Client: An arginine on a helix of my target, a bacterial ArsR family transcriptional regulator, sits where two loops of a nanobody meet the surface.

The target sequence is: MKTISEQFKALGDETRLRIMALLLDGTEYCVCDLMAALDMPQSTVSRHLAYLKHSGWLRDRRQNRWIYYQLRADQASALQRDILVALAATLPEIDTARRDRKQMDSHLAHKAADACDSSA

The starting nanobody is: EVQLVESGGGVVQPGGSLRLSCAASGSDFRIYTAYWYRQAAGIERELIATIVLPDLTKYVDSVKGRFTISRDNSENTMYLQMNSLRAEDTGLYYCAANIWARGRTDTYWGQGTLVTVSS

Backbone model:
């Protein structure tokens, strides 16, 4: 019961739902990608990513000096899987998620031109 | 404009296998969730399989263990592997997908492909 409660609490936040909506496309994103899409500072985005990771929704992968986040779908419980399917059917249609997606697409389109760190 | 086109339907004997394909074509789109539905004569369409990510799939009980939904993001193609087919699996099979394109997400449908399971 406690683990399920923590999983639901992690989704009870607008910023964390916006992060989930971006990650539902199955792509790994680094913190800078999420900062640009959400238009939020690093400290805020990193705190929410850590929360989602520790509650079992995300996993990370280190490569060089960068941390990439993605949905922890391969190890999701049956309950988590059902929730993710429902979120994938709902969140992308919400105005805020559409704006975040547009900003992500714009960020990725310009990323190579600014040559931030081609770690990807 | 994004289009979904199914293929792979046909006539097969009970116990046989078929693989359906659903190809998405167009420019500047992203597939979020993809689905297979089927429709037997006189019945409403039934959702039978859902895929969000390769490891995030869901099936109705009647096909679980026999059908496998998959997707190839590099080719924007979704598949339904159907094994151990039964007469009750006969019907028109549709793919559908929630697709982000041109600043919005909409549900797109294919035209359907017919699967007939008979002796």

How should I read the mutants of this design?

Consultant: As predictions: the structures are computed, and so is every verdict that binding rises, falls or holds. Numbering runs sequentially along each chain, with no antibody scheme. Your arginine is target R101, met by the binder's R30 and Y32 in CDR1 and W100 in CDR3. CDR2 reaches target V85 and its surroundings. Each mutant is made from, and compared with, the best so far, which I call the working design.

Client: Does W100Y, in the binder's CDR3, weaken binding?

Consultant: Yes, it is predicted to. W100 lies against target R98, R101 and K102 and hydrogen-bonds to D105. Tyrosine keeps R101 and the bond to D105 but loses R98 and K102, so its smaller ring may cover this helix less well.

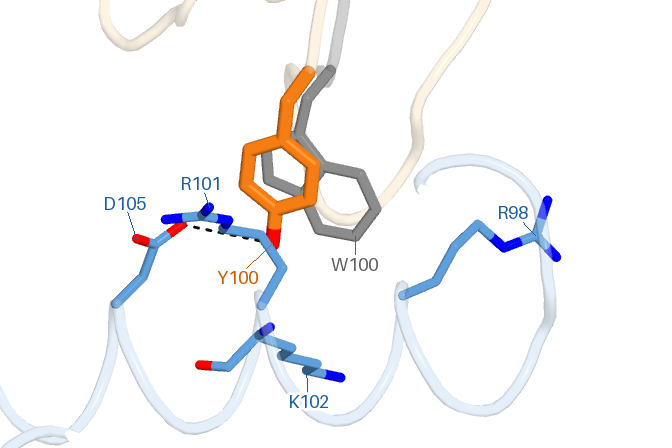
W100Y, with the old side chain in gray, the new in orange, and target R98, R101, K102 and D105 in blue. These views use one predicted model apiece and draw its polar contacts as dashes; the description keeps to bonds found in a majority of the models.

Client: True or false: K58N with G103P changes binding very little.

Consultant: False; predicted binding deteriorates sharply. K58 in CDR2 forms a salt bridge with target D82, while G103 in CDR3 only grazes R98 and K102. Asparagine removes the charge and proline restricts the backbone, but the mutant cannot be placed reliably, and either could be responsible.

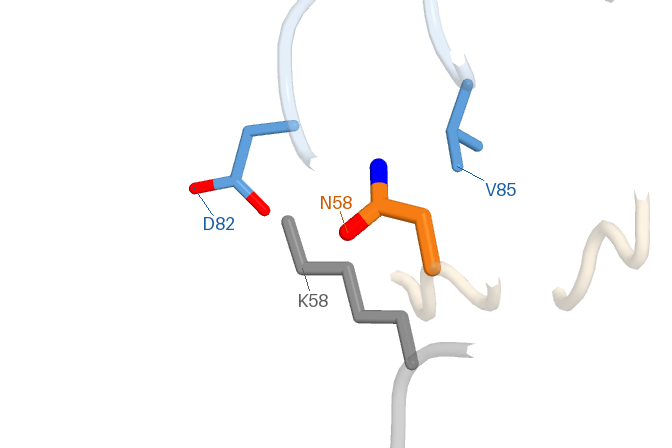
K58N beside target D82 and V85.

Client: Does R30Y with Y32R compromise recognition of the target?

Consultant: Yes, modelled recognition is badly compromised. Binder R30 forms salt bridges with target D25 and D105, and Y32 rests against D25 and P92 while hydrogen-bonding to R101. The swap yields no dependable bound structure, which suggests that the charge and the ring are not interchangeable.

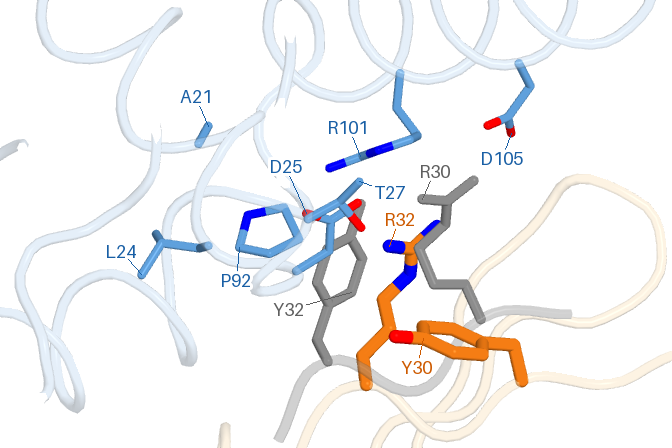
R30Y and Y32R among target D25, P92, R101 and D105.

Client: Is binding enhanced by L56I?

Consultant: Yes, it is predicted to be enhanced. This CDR2 leucine contacts target R81, L84 and V85; isoleucine keeps R81 and L84 and trades V85 for A73. Branching nearer the backbone may fit this patch better, even though binder R30 loses some packing against target D25. L56I enters the working design.

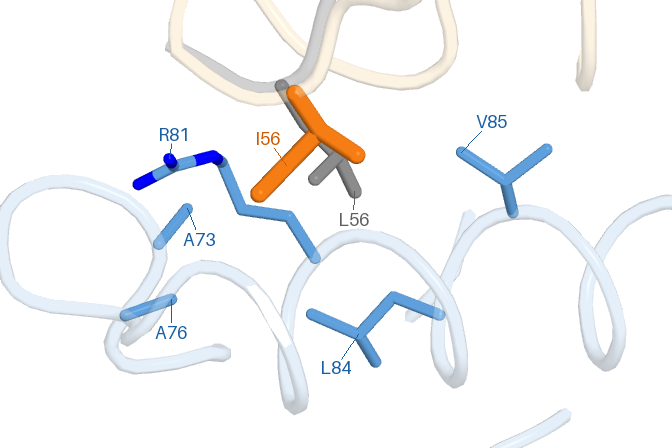
L56I near target A73, R81, L84 and V85.

Client: Tell me whether D55G affects how the nanobody binds.

Consultant: It seems to: computed binding weakens. D55 in CDR2 sits against target A73 and D74, whereas glycine only brushes R81. Lost contact or a looser loop could explain the cost, which renewed packing between binder R30 and target D25 does not offset.

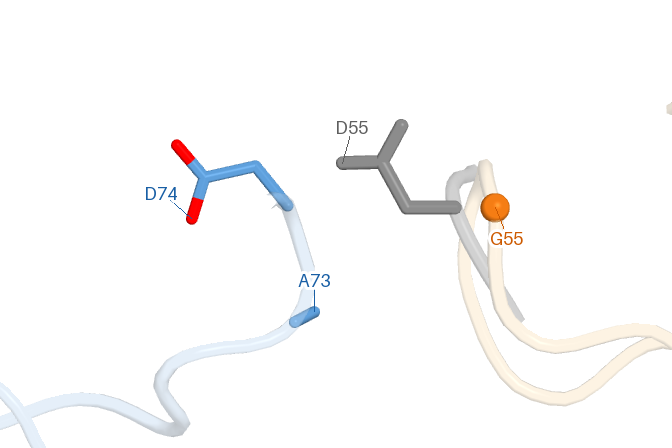
D55G beside target A73 and D74.

Client: Does V52A make the binder stickier?

Consultant: No, it is predicted to be much less sticky. V52 in CDR2 nestles against target V85 and A88, and alanine reaches only V85. The missing methyl groups probably leave a gap against this nonpolar helix face.

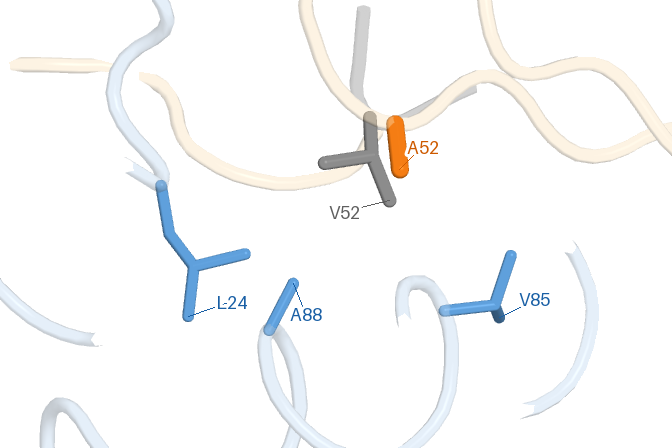
V52A with target L24, V85 and A88.

Client: Does W100K with T105W weaken binding?

Consultant: Yes, severely, according to the prediction, and no trustworthy arrangement of the complex emerges. Lysine replaces the binder's broad ring with a positive charge beside target R98, R101 and K102, where repulsion is plausible. T105W adds bulk to CDR3 near target P92, and the two effects cannot be separated.

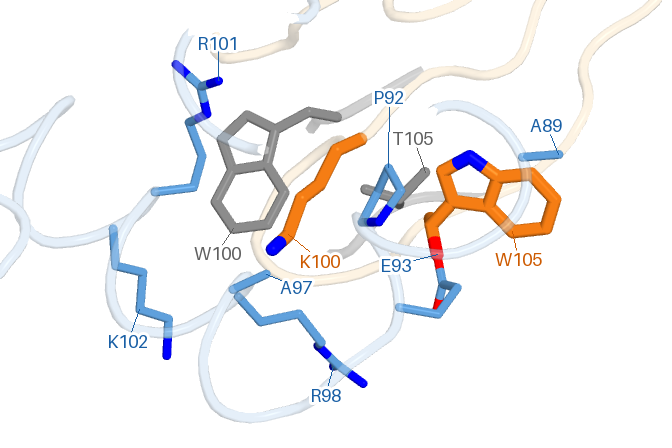
W100K and T105W with target P92, E93, R98, R101 and K102.

Client: True or false: compared with the working design, L53G changes binding very little.

Consultant: False; predicted binding improves. L53 in CDR2 touches target G26 and L71, while glycine makes a backbone-to-backbone hydrogen bond with L24. Binder P54 and I56 now reach target L71, and R30 settles against D25 again, though D55 and T105 lose their packing. Removing the side chain may let the loop sit closer. L53G is carried forward.

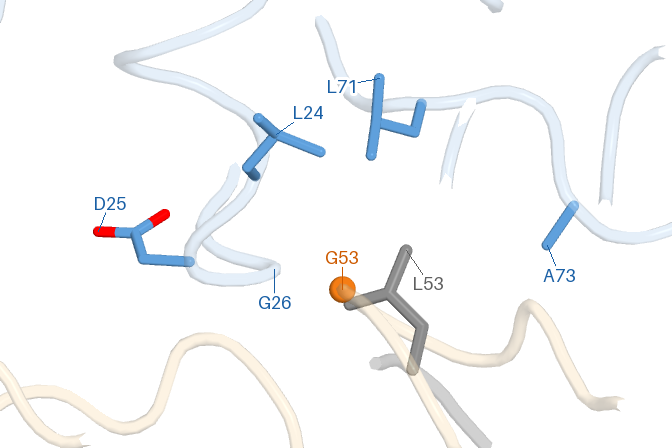
L53G near target L24, G26 and L71.

Client: Does R30I compromise recognition?

Consultant: Yes, recognition is expected to suffer. Isoleucine still touches target D25 and R101, but gives up the salt bridges to D25 and D105 and a hydrogen bond to Y29. Binder G53 also loses its bond to target L24. The arginine's polar partners apparently outweigh having the positive R101 close by.

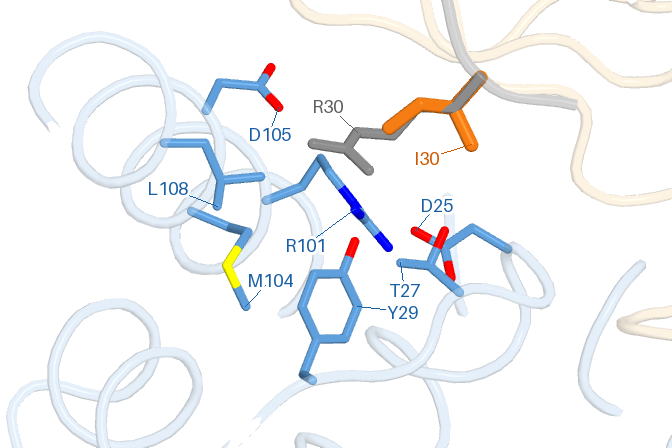
R30I among target D25, Y29, R101 and D105.

Client: Is binding enhanced by G53D with T105V?

Consultant: No, it is greatly diminished in the model, with no reliable placement. Aspartate may crowd the spot where binder G53 bonds to the backbone of target L24, and it brings negative charge near D25. Binder T105 only skims target P92 and E93, but valine's share of the loss is unknown.

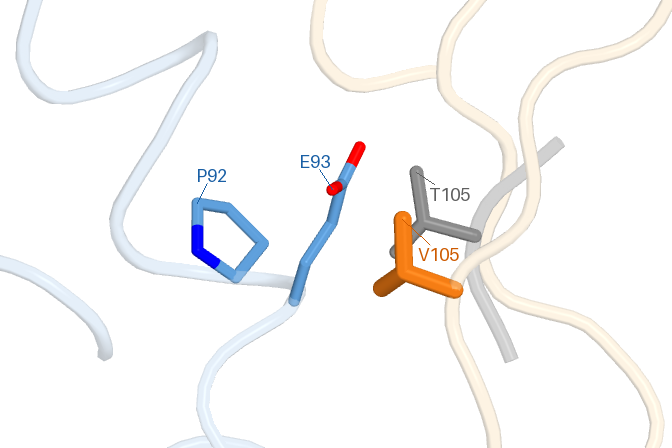
T105V beside target P92 and E93.

Client: Tell me whether P54N with T105F affects binding.

Consultant: It seems to: predicted binding improves. In CDR2, N54 gives up proline's contact with target L71 but stays against G26 and hydrogen-bonds to its backbone. In CDR3, F105 lies on target P92 and E93, which threonine hardly reaches, and aromatic rings often pair well with proline. Binder G53 loses its bond to target L24. Either mutation or both may supply the gain, and both join the working design.

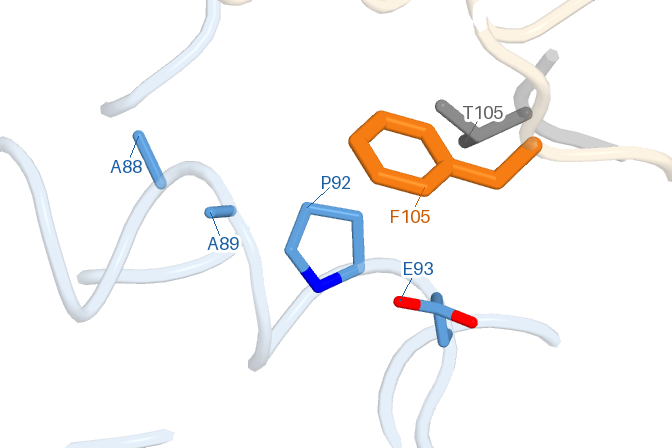
T105F with target A88, A89, P92 and E93.

Client: Does G53I make the binder stickier?

Consultant: No, far less sticky, by the prediction. Binder G53 lies just within reach of target L24, D25 and G26. The mutant has no convincing bound structure, but a branched side chain probably lacks room at this turn.

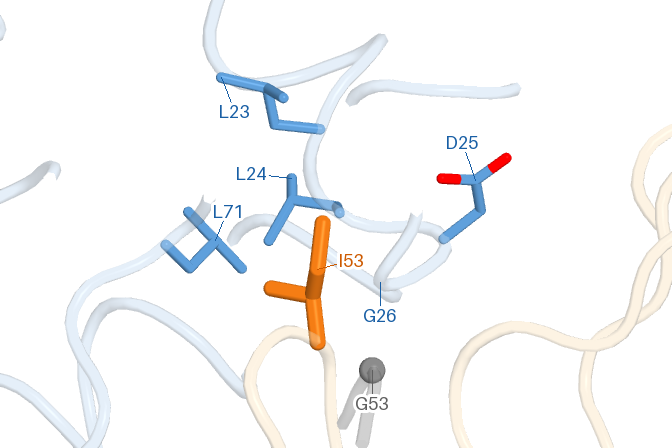
G53I overlaid on the earlier design's pose, near target L24, D25, G26 and L71.

Client: Does V52Y weaken binding?

Consultant: Yes, a large loss is predicted. Valine fits against target V85 and A88, whereas the tyrosine mutant cannot be positioned with confidence. Taken with alanine, this suggests a space that a small side chain underfills and a ring overfills.

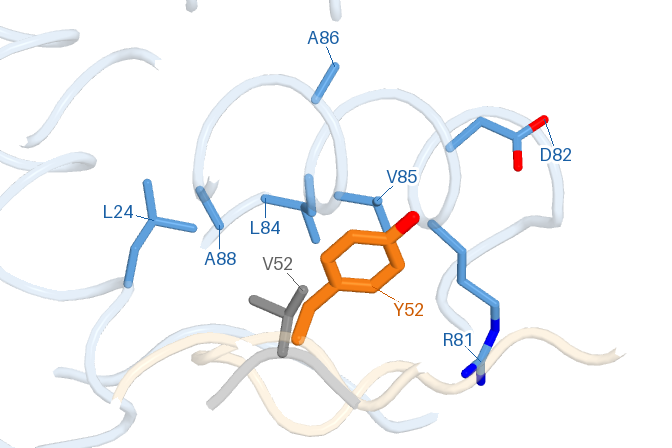
V52Y overlaid on the earlier design's pose, near target L24, L84, V85 and A88.

Client: True or false: Y32F changes binding very little.

Consultant: False; computed binding deteriorates. Phenylalanine preserves the ring's contacts with target L24, D25 and P92 but cannot hydrogen-bond to R101. Since only the hydroxyl is removed, that bond is the likely difference.

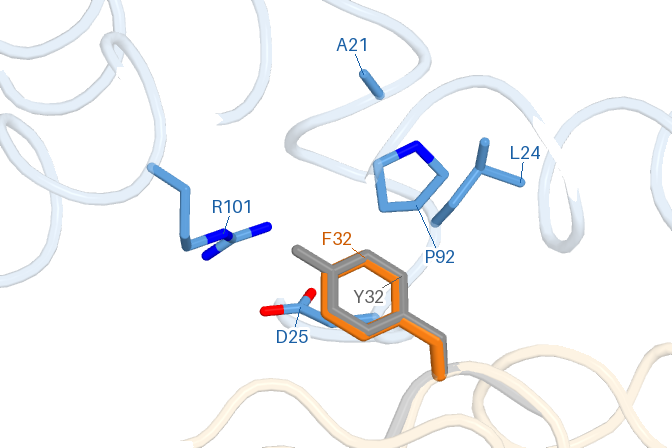
Y32F among target L24, D25, P92 and R101.

Client: Does Y32W compromise recognition?

Consultant: Yes, predicted recognition is heavily compromised. Tryptophan keeps the ring's contacts and adds packing against target A21 and R101, but loses the hydrogen bond to R101. Binder R30 also loses its bond to target Y29 and its packing against R101, and D55 leaves A73. The larger ring seems to unsettle its surroundings.

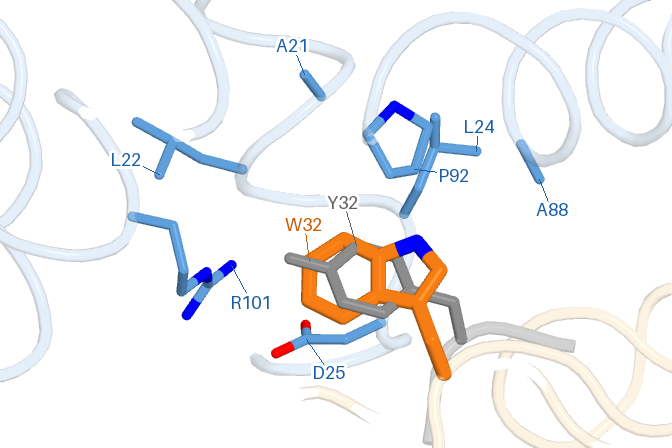
Y32W among target A21, L24, D25, P92 and R101.

Client: Is binding enhanced by K58R with G103R?

Consultant: No, it is predicted to be essentially unaltered. Binder R58 keeps the salt bridge to target D82 and touches R81. R103 trades glycine's backbone hydrogen bond to target R98 for contact with K102, a like charge. The effects may be small or may cancel, and neither mutation is kept.

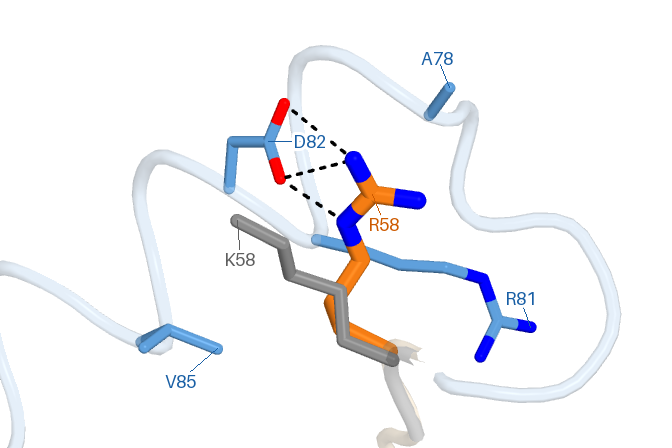
K58R near target R81, D82 and V85.

Client: Tell me whether V52A affects binding in the present working design.

Consultant: It seems to: modelled binding again weakens greatly, this time with no dependable placement. The mutations adopted in between apparently do not relieve the need for valine's fit against target V85 and A88.

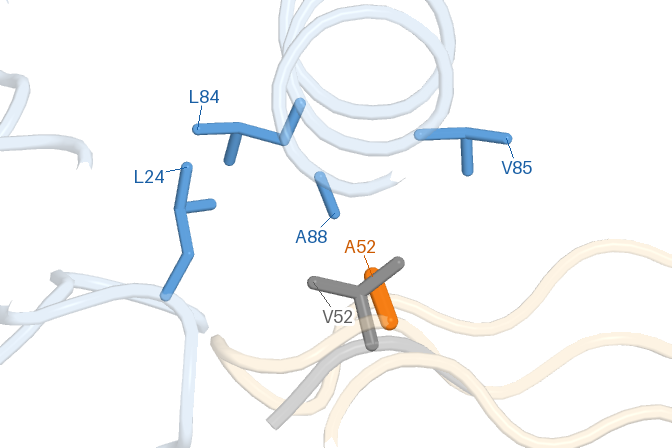
V52A overlaid on the earlier design's pose, near target L24, L84, V85 and A88.

Client: Does T33F with V52W make the binder stickier?

Consultant: No, it is expected to be much less sticky, and its bound position is uncertain. T33 in CDR1 scarcely meets target A88, which V52 also contacts along with V85. Two large rings probably crowd that helix. This agrees with V52Y, although it isolates neither mutation.

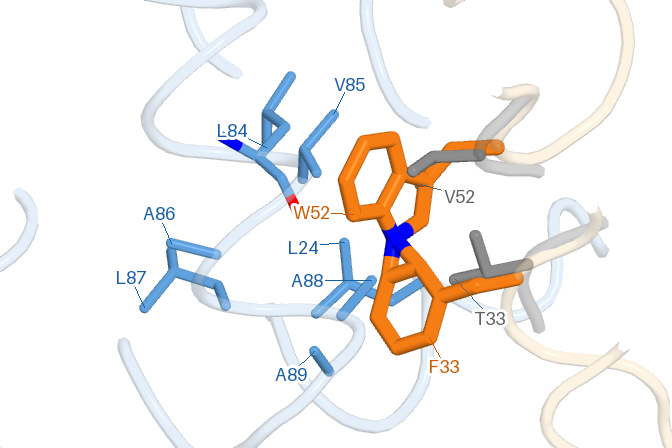
T33F and V52W overlaid on the earlier design's pose, near target L84, V85, A88 and A89.

Client: Does W100Y weaken binding in the present working design?

Consultant: No, predicted binding looks unaffected, unlike in the starting design. Tyrosine keeps target R101 but loses R98, K102 and the hydrogen bond to D105, while binder F105 gains contact with target A89. That may compensate, but the contacts do not fully explain the tolerance. W100 stays.

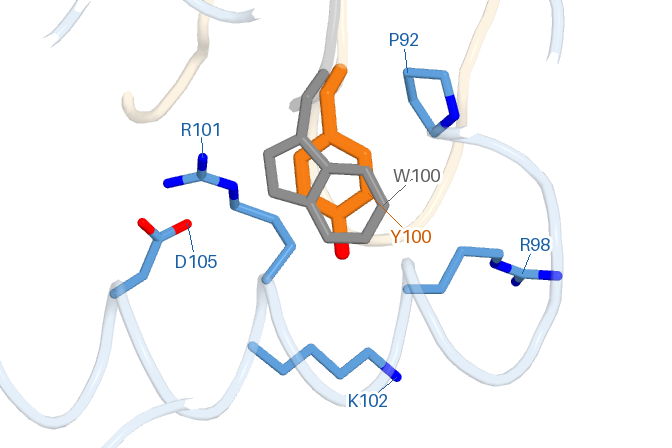
W100Y with target P92, R98, R101, K102 and D105.

Client: Which design ranks best overall?

Consultant: The one carrying L53G, P54N, L56I and T105F. It is predicted to bind far better than the start, and its interface is modelled with confidence.

Its sequence is: EVQLVESGGGVVQPGGSLRLSCAASGSDFRIYTAYWYRQAAGIERELIATIVGNDITKYVDSVKGRFTISRDNSENTMYLQMNSLRAEDTGLYYCAANIWARGRFDTYWGQGTLVTVSS

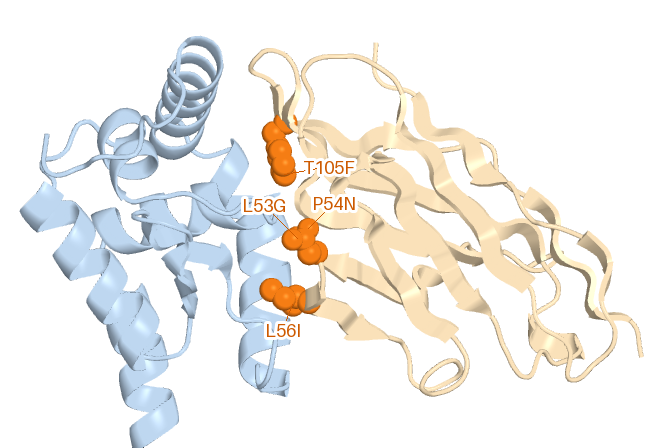
The whole final complex, with the target in pale blue, the binder in pale orange, and side chains that differ from the start as orange spheres.

Client: What does this target want from a binder?

Consultant: In CDR1, the predictions favor arginine at 30, pairing with target D25 and D105, and tyrosine at 32, whose hydroxyl reaches R101. In CDR2 they favor a close fit: valine at 52 against target V85 and A88, glycine at 53, and isoleucine at 56 among L71, A73, R81 and L84. Lysine or arginine at 58 can pair with target D82.

In CDR3 they favor an aromatic ring at 100 over target R101, with tryptophan the safer choice. Phenylalanine at binder 105, on target P92 and E93, is supported jointly with asparagine at 54, which bonds to the backbone of G26.

They argue against shrinking or enlarging binder V52, putting a bulky side chain at 53, removing the charge at 30, or replacing Y32 with another ring. More tentatively, since the evidence comes from paired mutations, avoid aspartate at 53, lysine at 100 and losing the positive charge at 58.